# Reshaping a nanobody against a cupin domain protein

The target was a cupin domain protein from *Candidatus* Methanofastidiosa.

Target sequence: MPFKNLKDIEEKVIYPGYKAKFIHSENITLAHWTIEEGSSFPEHFHENEQILSVLEGKLELRIGDKTKILKQGEAAIIPPYIAHSGKAIKKTNAIDVFYPLRRDYF

Starting nanobody: QVQLQESGGGLVQAGGSLRLSCAASGNFSPDDVMGWYRQAPGKEREFVAGIGIYSIGYADSVKGRFTISRDNAKNTVYLQMNSLKPEDTAVYYCAADNPERGKLYWGQGTQVTVSS

A model of the two together, with the target as the first chain:
């Protein structure tokens, strides 16, 4: 079924305060994140290239040796294998796109 | 816990080669994403090479000179470093990540020094 409605998608908790609804295509994972204020995710890396786009809120994101607080309308590109971590300064809604798909999120 | 032990560092003249090894033990899986990072004096740690289930990646500064590989039977990842330059002088760290463990692990590092 090519059409998706977020209302029909189960929300998954990935880290404390980090919840998402996932849409998986053959090659791409898209995540709709809801991130509670003050929540952090630990430093990690993965072989997937990632684009994170902040739709609302404030997310401090460290990518390699660079750090920025992203707000509405701002985005980051996380290349494959680059270590990154983050913290929501405010409750944040964001979209992530991963290539190839994130099988660990299934 | 995962334990990562790097070896194979040393002093080499510019243009030379070294092969680094990183032996993994503990709660380690062939599905781990593995990588090499390096940190030169006074600089931040930077990505060098990575190997996962589906792909291999390299920093632009090492493409064509360095090759990452892994031997899952030995739980070991390798970095073959050819055509070494003084700019490659750094402590090289092995790293492993797996979403099921939820934690990125680092080795203790091995020094590589490239003299001109």
């Amino acid at each position: 079924m090519p059409f998706k409605n977020l209302k029909d998608i189960e929300e998954k908790v990935i880290y404390p305060g980090y919840k998402a609804k996932f849409i998986h295509s053959e090659n791409i994972t898209l995540a709709h994140w809801t991130i509670e204020e003050g929540s952090s995710f630990p430093e990690h890396f993965h072989e997937n290239e990632q684009i994170l786009s902040v739709l609302e809120g404030k997310l401090e994101l460290r990518i390699g040796d660079k750090t920025k607080i992203l707000k509405q309308g701002e985005a980051a590109i996380i290349p494959p294998y680059i270590a990154h971590s983050g913290k929501a300064i405010k409750k944040t809604n964001a979209i992530d796109v991963f290539y190839p798909l994130r099988r660990d999120y299934f | 816990q995962v334990q990562l032990q790097e070896s194979g560092g040393g002093l080499v003249q510019a243009g030379g080669s070294l092969r680094l090894s990183c032996a993994a033990s503990g709660n380690f899986s062939p599905d781990d994403v593995m990588g090499w990072y390096r940190q030169a004096p006074g600089k931040e740690r930077e990505f060098v090479a990575g190997i996962g289930i589906y792909s291999i990646g390299y920093a632009d500064s090492v493409k064509g000179r360095f090759t990452i590989s892994r031997d899952n039977a030995k739980n070991t990842v390798y970095l073959q470093m050819n055509s070494l330059k003084p700019e490659d002088t750094a402590v090289y760290y092995c790293a492993a990540d797996n979403p099921e463990r939820g934690k990125l692990y680092w080795g203790q590092g091995t020094q590589v020094t490239v003299s001109s």

All structures and outcomes here were predicted by computation, and none was measured in an experiment.

## F28I, Y54I and D97T

Honestly, this variant looked like a large step backward in predicted binding from the starting nanobody, which remained the working design. In the binder's CDR3 loop, D97 had rested against target H44 and F45 and hydrogen-bonded to the F45 backbone, whereas threonine only grazed F45. In CDR2, Y54I gave up a hydrogen bond to target R103 and shifted its packing from target E47 to P100. Binder position 28 made no lasting contact either way. The lost polar contacts may have mattered, but no single replacement could be blamed.

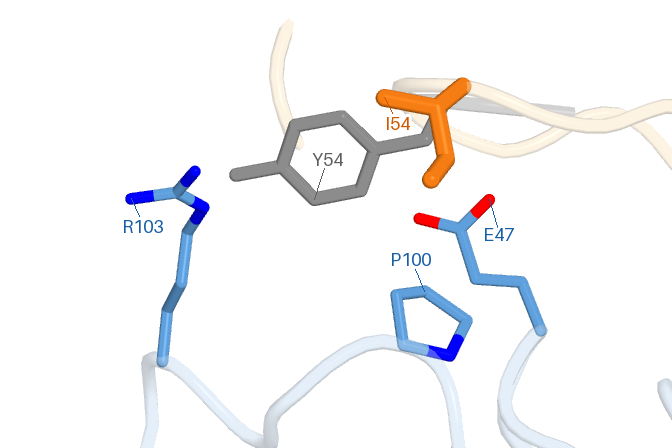
Y54I beside target E47, P100 and R103, with the old side chain in gray, the new one in orange and target residues in blue. The close-ups each come from a single predicted structure, whose polar contacts are dashed; only those that persist from model to model count as bonds in the text.

## G35E, G52A and Y54H

Predicted affinity fell far below that of the working design, and the variant could not be placed reliably on the target. Binder G35 in CDR1 had lain close to target F45, G52 in CDR2 had made a backbone hydrogen bond to target Y81, and Y54 had engaged target E47 and R103. Glycine fits where other residues cannot, so crowding was one possible cause.

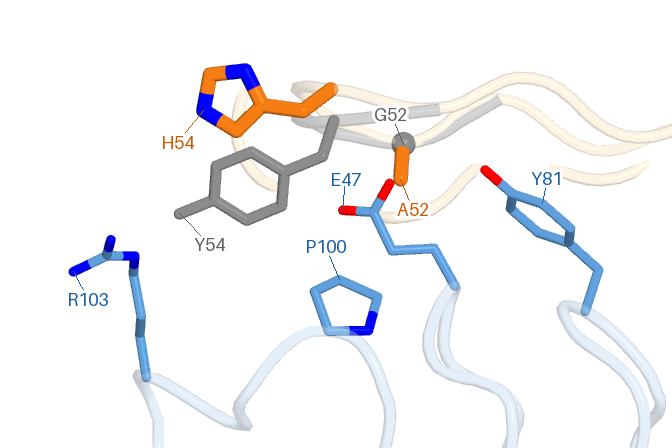
Y54H and G52A laid onto the earlier design's pose, near target E47, Y81, P100 and R103.

## G50S, I53T and L104Y

The predicted verdict on this variant was a severely impaired binder. No dependable binding arrangement emerged, leaving only the old contacts as clues. Binder L104 in CDR3 had nestled against target E43, H44 and F45, where a longer, more rigid tyrosine might fit poorly. In CDR2, G50 had brushed target Y81 and I53 had made a backbone hydrogen bond to target E47.

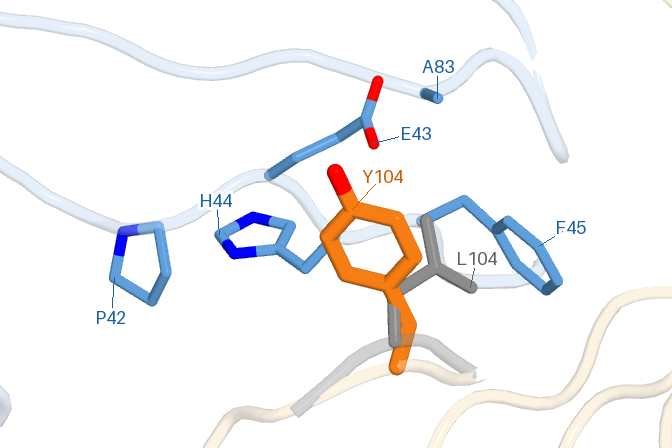
L104Y laid onto the earlier design's pose, with target P42, E43, H44, F45 and A83.

## Y54I and S55T

Against the working design, this pair came out about equal in the predictions and was not kept. Binder T55 preserved serine's hydrogen bonds to target E47 and Y81 and added packing against target P100, as suits a residue with the same hydroxyl and an extra methyl group. Binder I54 also reached P100, and V33 met target H46. However, the hydrogen bonds from binder Y54 to target R103 and from binder W106 to target E43 disappeared. Gains and losses may have cancelled.

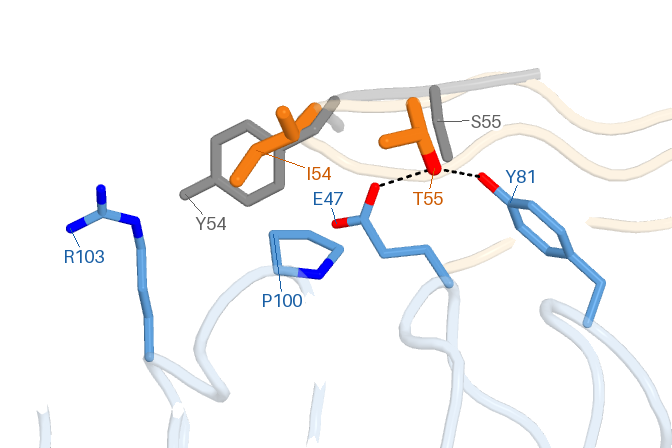
S55T and Y54I with target E47, Y81, P100 and R103.

## V33I, I51D and L104Y

Frankly, the modelled result looked like a major setback, with no credible placement on the target. Binder V33 in CDR1 had touched target F45 and Y81, and L104 had also leaned on F45, so both enlargements came beside the same aromatic residue. Binder I51 had hardly met the target, but a charge there could have unsettled the nanobody's own packing.

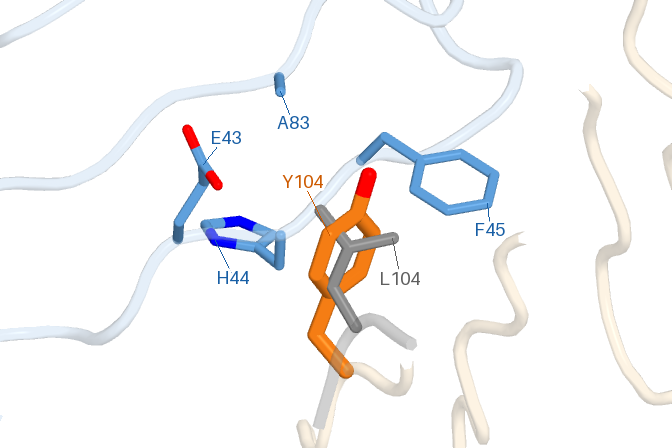
L104Y with target E43, H44, F45 and A83.

## Y54L, S55T and P99L

Predicted affinity stayed roughly level, and the working design was unchanged. Binder T55 again held its hydrogen bonds and reached target P100, while L54 kept the backbone bond to target E47 but lost tyrosine's bond to R103. In CDR3, P99 had contacted target D104, and leucine extended that contact to target Y105. Touching more of the surface brought no clear net benefit.

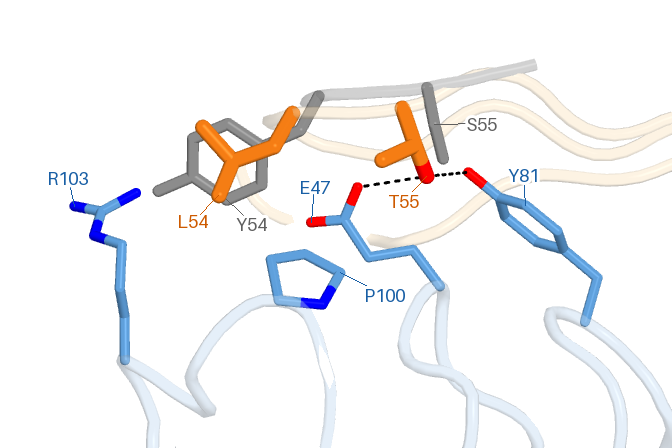
S55T and Y54L with target E47, Y81, P100 and R103.

## I51R and G52L

For this pair, the computed verdict was a much weaker binder, and its position on the target was unresolved. Both original residues had sat by target Y81, with I51 in glancing contact and G52 hydrogen-bonded through the backbone. A long charged side chain next to a newly bulky one may have distorted this stretch of CDR2.

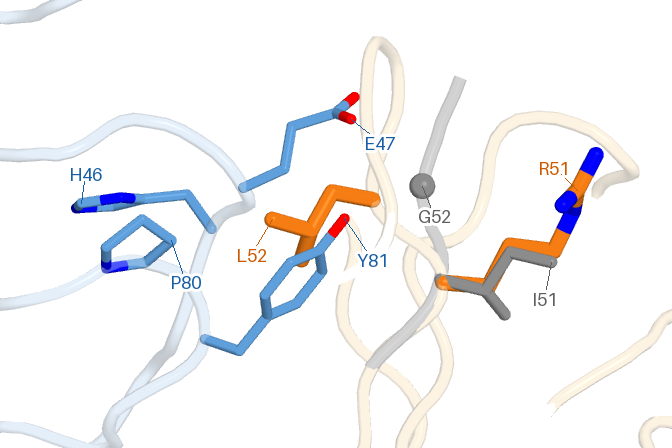
G52L and I51R laid onto the earlier design's pose, near target H46, E47, P80 and Y81.

## G50I and G57W

Compared with the working design, this variant was predicted to be far worse. Both CDR2 glycines had only skimmed target Y81, and the larger hydrophobic replacements yielded no trustworthy complex. A light contact at a glycine does not necessarily mean that there is a cavity to fill.

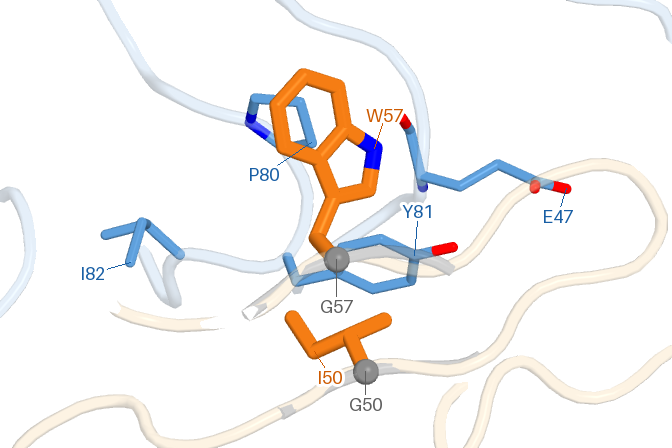
G57W and G50I laid onto the earlier design's pose, near target E47, P80, Y81 and I82.

## Y54I, S55T and D97T

This one honestly looked like a step backward in predicted binding. The CDR2 contacts matched those of the roughly neutral Y54I and S55T pair, which pointed to D97T as the cost in this setting. Binder T97 still lay against target F45, but lacked aspartate's hydrogen bond to the F45 backbone and its contact with target H44. Those losses plausibly explained the decline.

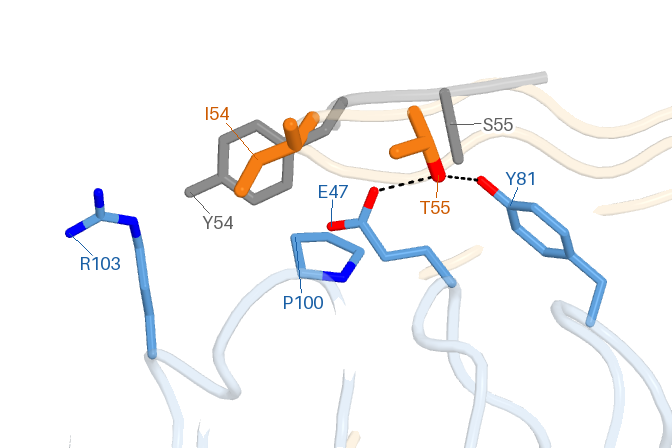
S55T and Y54I beside target E47, Y81, P100 and R103.

## G35N and I53L

Expected affinity diminished relative to the working design. Where binder G35 had scarcely reached target F45, asparagine contacted F45 and Y81 and hydrogen-bonded to the Y81 backbone. Binder L53 retained the backbone bond to target E47. Elsewhere, though, binder L104 lost target H44, and W106 lost its bond to target E43. Making room for asparagine may have disturbed its neighbors, although its effect was not separated from that of I53L.

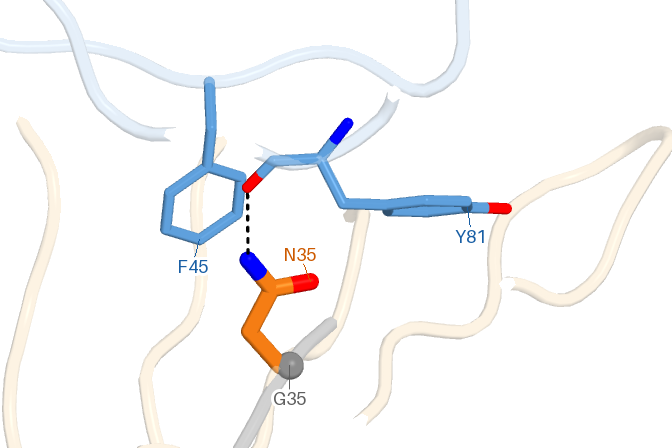
G35N with target F45 and Y81.

## V33N, P99R and L104W

The modelled verdict here was a greatly impaired binder, without a reliable bound structure. Binder V33 and L104 had both supplied nonpolar contact with target F45, and one became polar while the other grew much larger. An arginine replacing P99 might seem a natural partner for the nearby target D104, but no such pairing could be established.

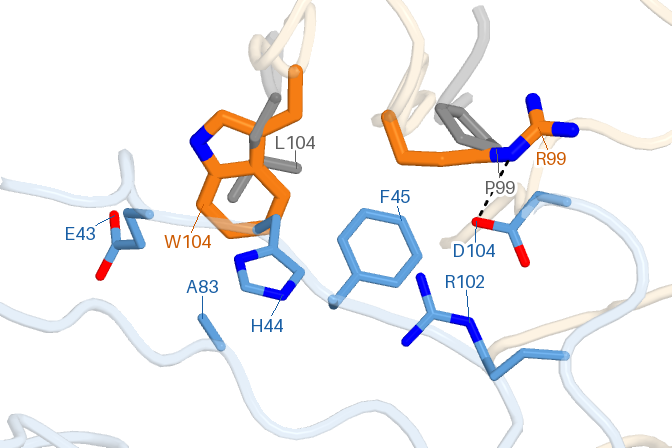
L104W and P99R with target E43, H44, F45, A83, R102 and D104.

## V33R, G52Y and S55H

Set beside the working design, this variant was computed to be worse. Binder R33 formed salt bridges with target E47 and D104, but also approached the like charge of target R102. Binder Y52 and H55 both pressed against E47, while the hydrogen bonds to that glutamate from positions 53, 54 and 55 vanished. Binder Y37 also lost contact with target F45. The new salt bridges apparently could not make up for the disrupted CDR2 network.

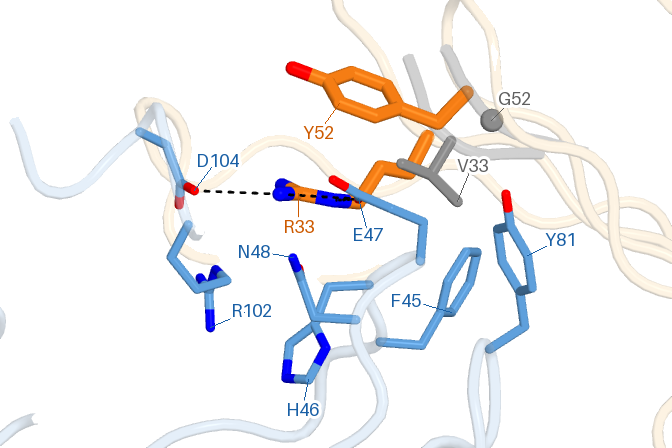
V33R and G52Y with target F45, H46, E47, Y81, R102 and D104.

## I51F, D97F and L104Y

In truth, this variant looked like a long step backward in the predictions, and no convincing complex formed. Binder D97 and L104 had shared target H44 and F45, while I51 had lain at the fringe of target Y81. Phenylalanine cannot make aspartate's side-chain hydrogen bond, and the added rings may have been too bulky. Every variant containing L104Y had fared badly, though always with other replacements present.

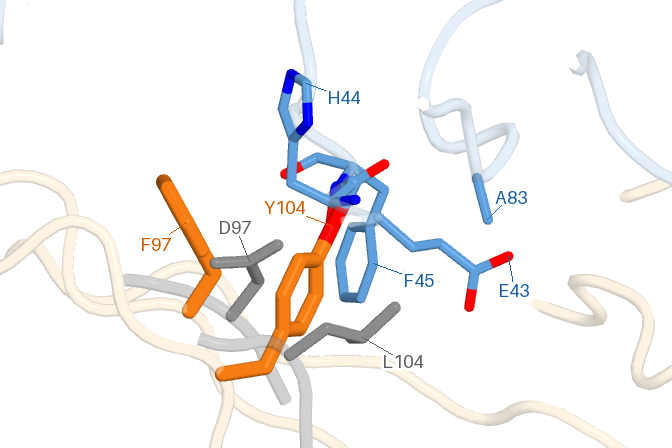
L104Y and D97F with target E43, H44, F45 and A83.

## I51Y and L104K

Computed affinity dropped sharply from the working design's level, and the binding geometry was left uncertain. Lysine at binder position 104 could in principle complement target E43, but it would sacrifice the branched nonpolar shape that leucine had presented to target H44 and F45. Tyrosine at position 51, formerly in faint contact with target Y81, was an equally possible cause.

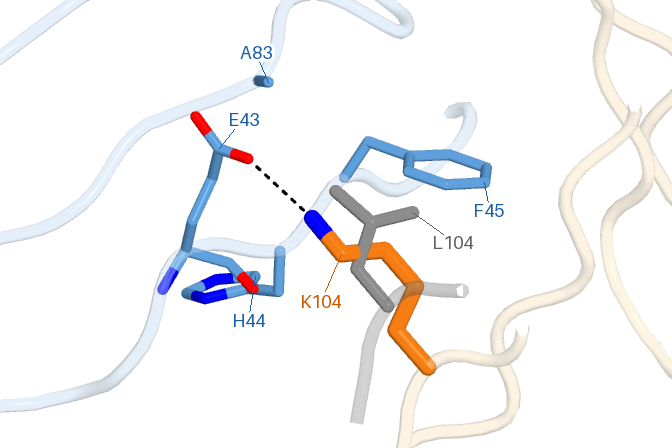
L104K with target E43, H44, F45 and A83.

## G35W, I51W and S55Y

The prediction for this trio was a far poorer binder, with no well-defined placement. Binder G35 and I51 had made only marginal contact with target F45 and Y81, respectively, whereas S55 had hydrogen-bonded to target E47 and Y81. Tyrosine carries its hydroxyl much farther from the backbone than serine does, so it probably could not do the same job, and the tryptophans may have added crowding.

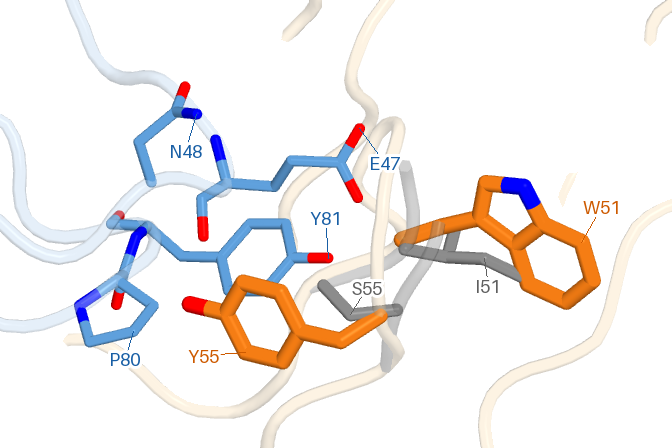
S55Y and I51W laid onto the earlier design's pose, near target E47, N48, P80 and Y81.

## V33P, S55T and G102N

Against the working design, this variant was predicted to be better, and all three replacements were carried forward. Binder T55 maintained the bonds to target E47 and Y81 while adding contact with target P100. Binder P33 stayed on target F45 but let go of Y81. In CDR3, G102 had only brushed target P42, whereas asparagine settled against target Y15. Meanwhile, binder P99 loosened from target D104, and W106 lost its bond to target E43.

S55T had already appeared in variants that brought no gain, so it could not take the credit alone. Adding proline and removing glycine both restrict the backbone, which may have helped hold the loops in a suitable shape.

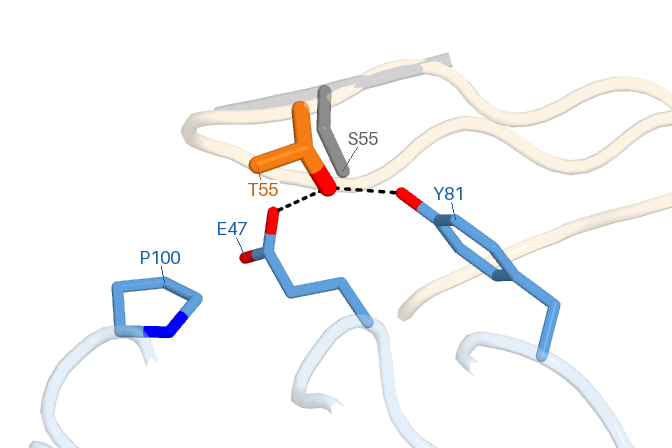
S55T with target E47, Y81 and P100.

## D97T and P99L

Honestly, this pair looked like an improvement in predicted binding, and both replacements joined the working design. This time binder T97 retained aspartate's contacts with target H44 and F45, including the hydrogen bond to the F45 backbone. Binder L99 rested against target D104, which proline had by then hardly reached. Elsewhere, binder P33 gained target H46, Y54 gained target P100, and N102 moved from target Y15 to F41.

D97T had earlier been costly when that hydrogen bond was lost. The changed surroundings may have positioned threonine to keep it, although the gain could not be divided between the two replacements.

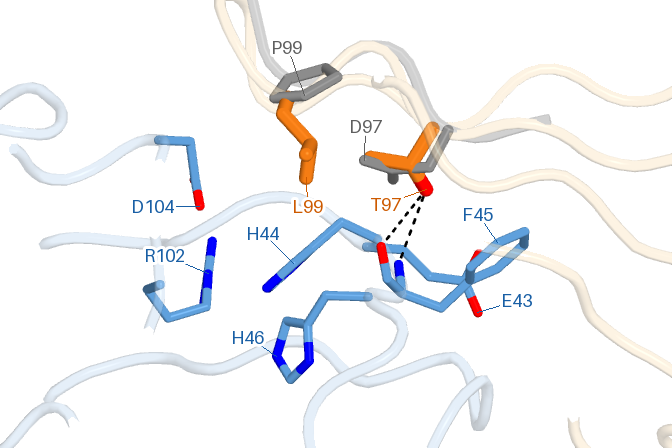
D97T and P99L with target E43, H44, F45, H46, R102 and D104.

## G35Y, G50D and R101K

Predicted affinity was greatly diminished, and the working design stayed as it was. Binder G35, G50 and R101 had only lightly touched target F45, Y81 and Y15, respectively. The variant had no reliable bound arrangement, so new contacts could not explain the result. Bulk and charge at the glycines seemed likelier causes than the conservative CDR3 replacement.

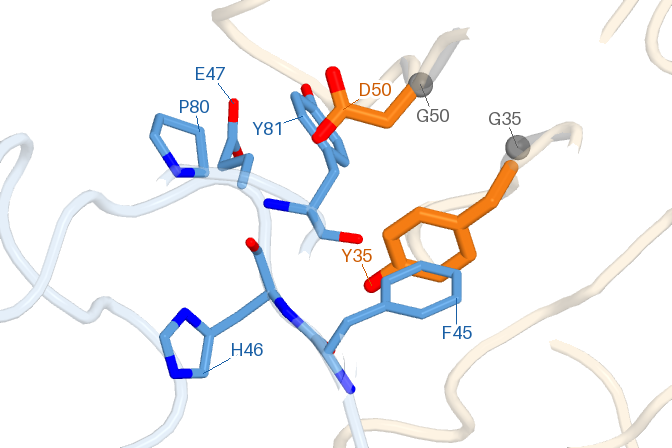
G35Y and G50D laid onto the earlier design's pose, near target F45, H46, E47, P80 and Y81.

## V33P, S55T, D97T, P99L and G102N together

The best design overall carried these five replacements. It was predicted to bind far better than the starting nanobody, and its interface was modelled with confidence.

Final nanobody: QVQLQESGGGLVQAGGSLRLSCAASGNFSPDDPMGWYRQAPGKEREFVAGIGIYTIGYADSVKGRFTISRDNAKNTVYLQMNSLKPEDTAVYYCAATNLERNKLYWGQGTQVTVSS

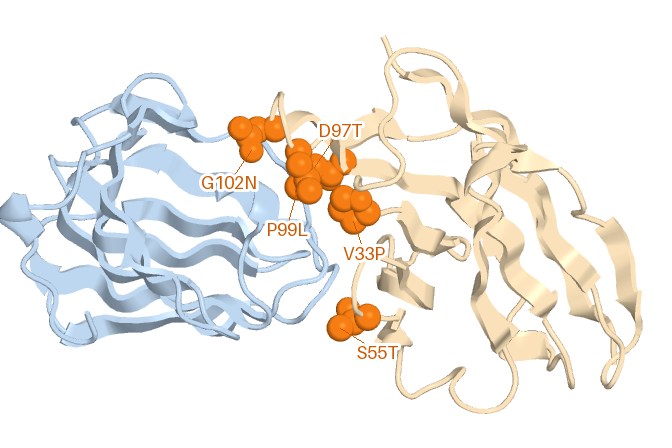
The whole final complex, with the target in pale blue, the binder in pale orange and the side chains that differ from the start as orange spheres.

## What this target wants from a binder

The predictions favored close, largely nonpolar packing around target F45, supplied by binder P33, Y37, A95, T97 and L104. Position 97 did best with a small polar side chain that could also hydrogen-bond to the F45 backbone, which threonine managed in only one setting. The framework contributed too, with binder Y37 bonding to the backbone of target Y81 and A83, F47 lying against target Y81 and I82, and E44 meeting target D65.

They also favored an intact hydrogen-bond network from binder positions 52 to 55 to target E47 and Y81. That meant glycine at 52 and a small hydroxyl side chain at 55, where threonine also reached target P100. Tyrosine at 54 added a bond to target R103, though isoleucine and leucine were tolerated alongside T55. In CDR3, L99 and N102 extended the best design's contacts to target D104 and F41.

The predictions disfavored variants that replaced binder glycines 35, 50, 52 or 57, put charged or aromatic residues at 51 or 104, or placed a ring at 55. Those replacements always came in combinations, so each warning is tentative. Overall, the favored designs used modest side chains that added contact while preserving the hold on target F45, E47 and Y81.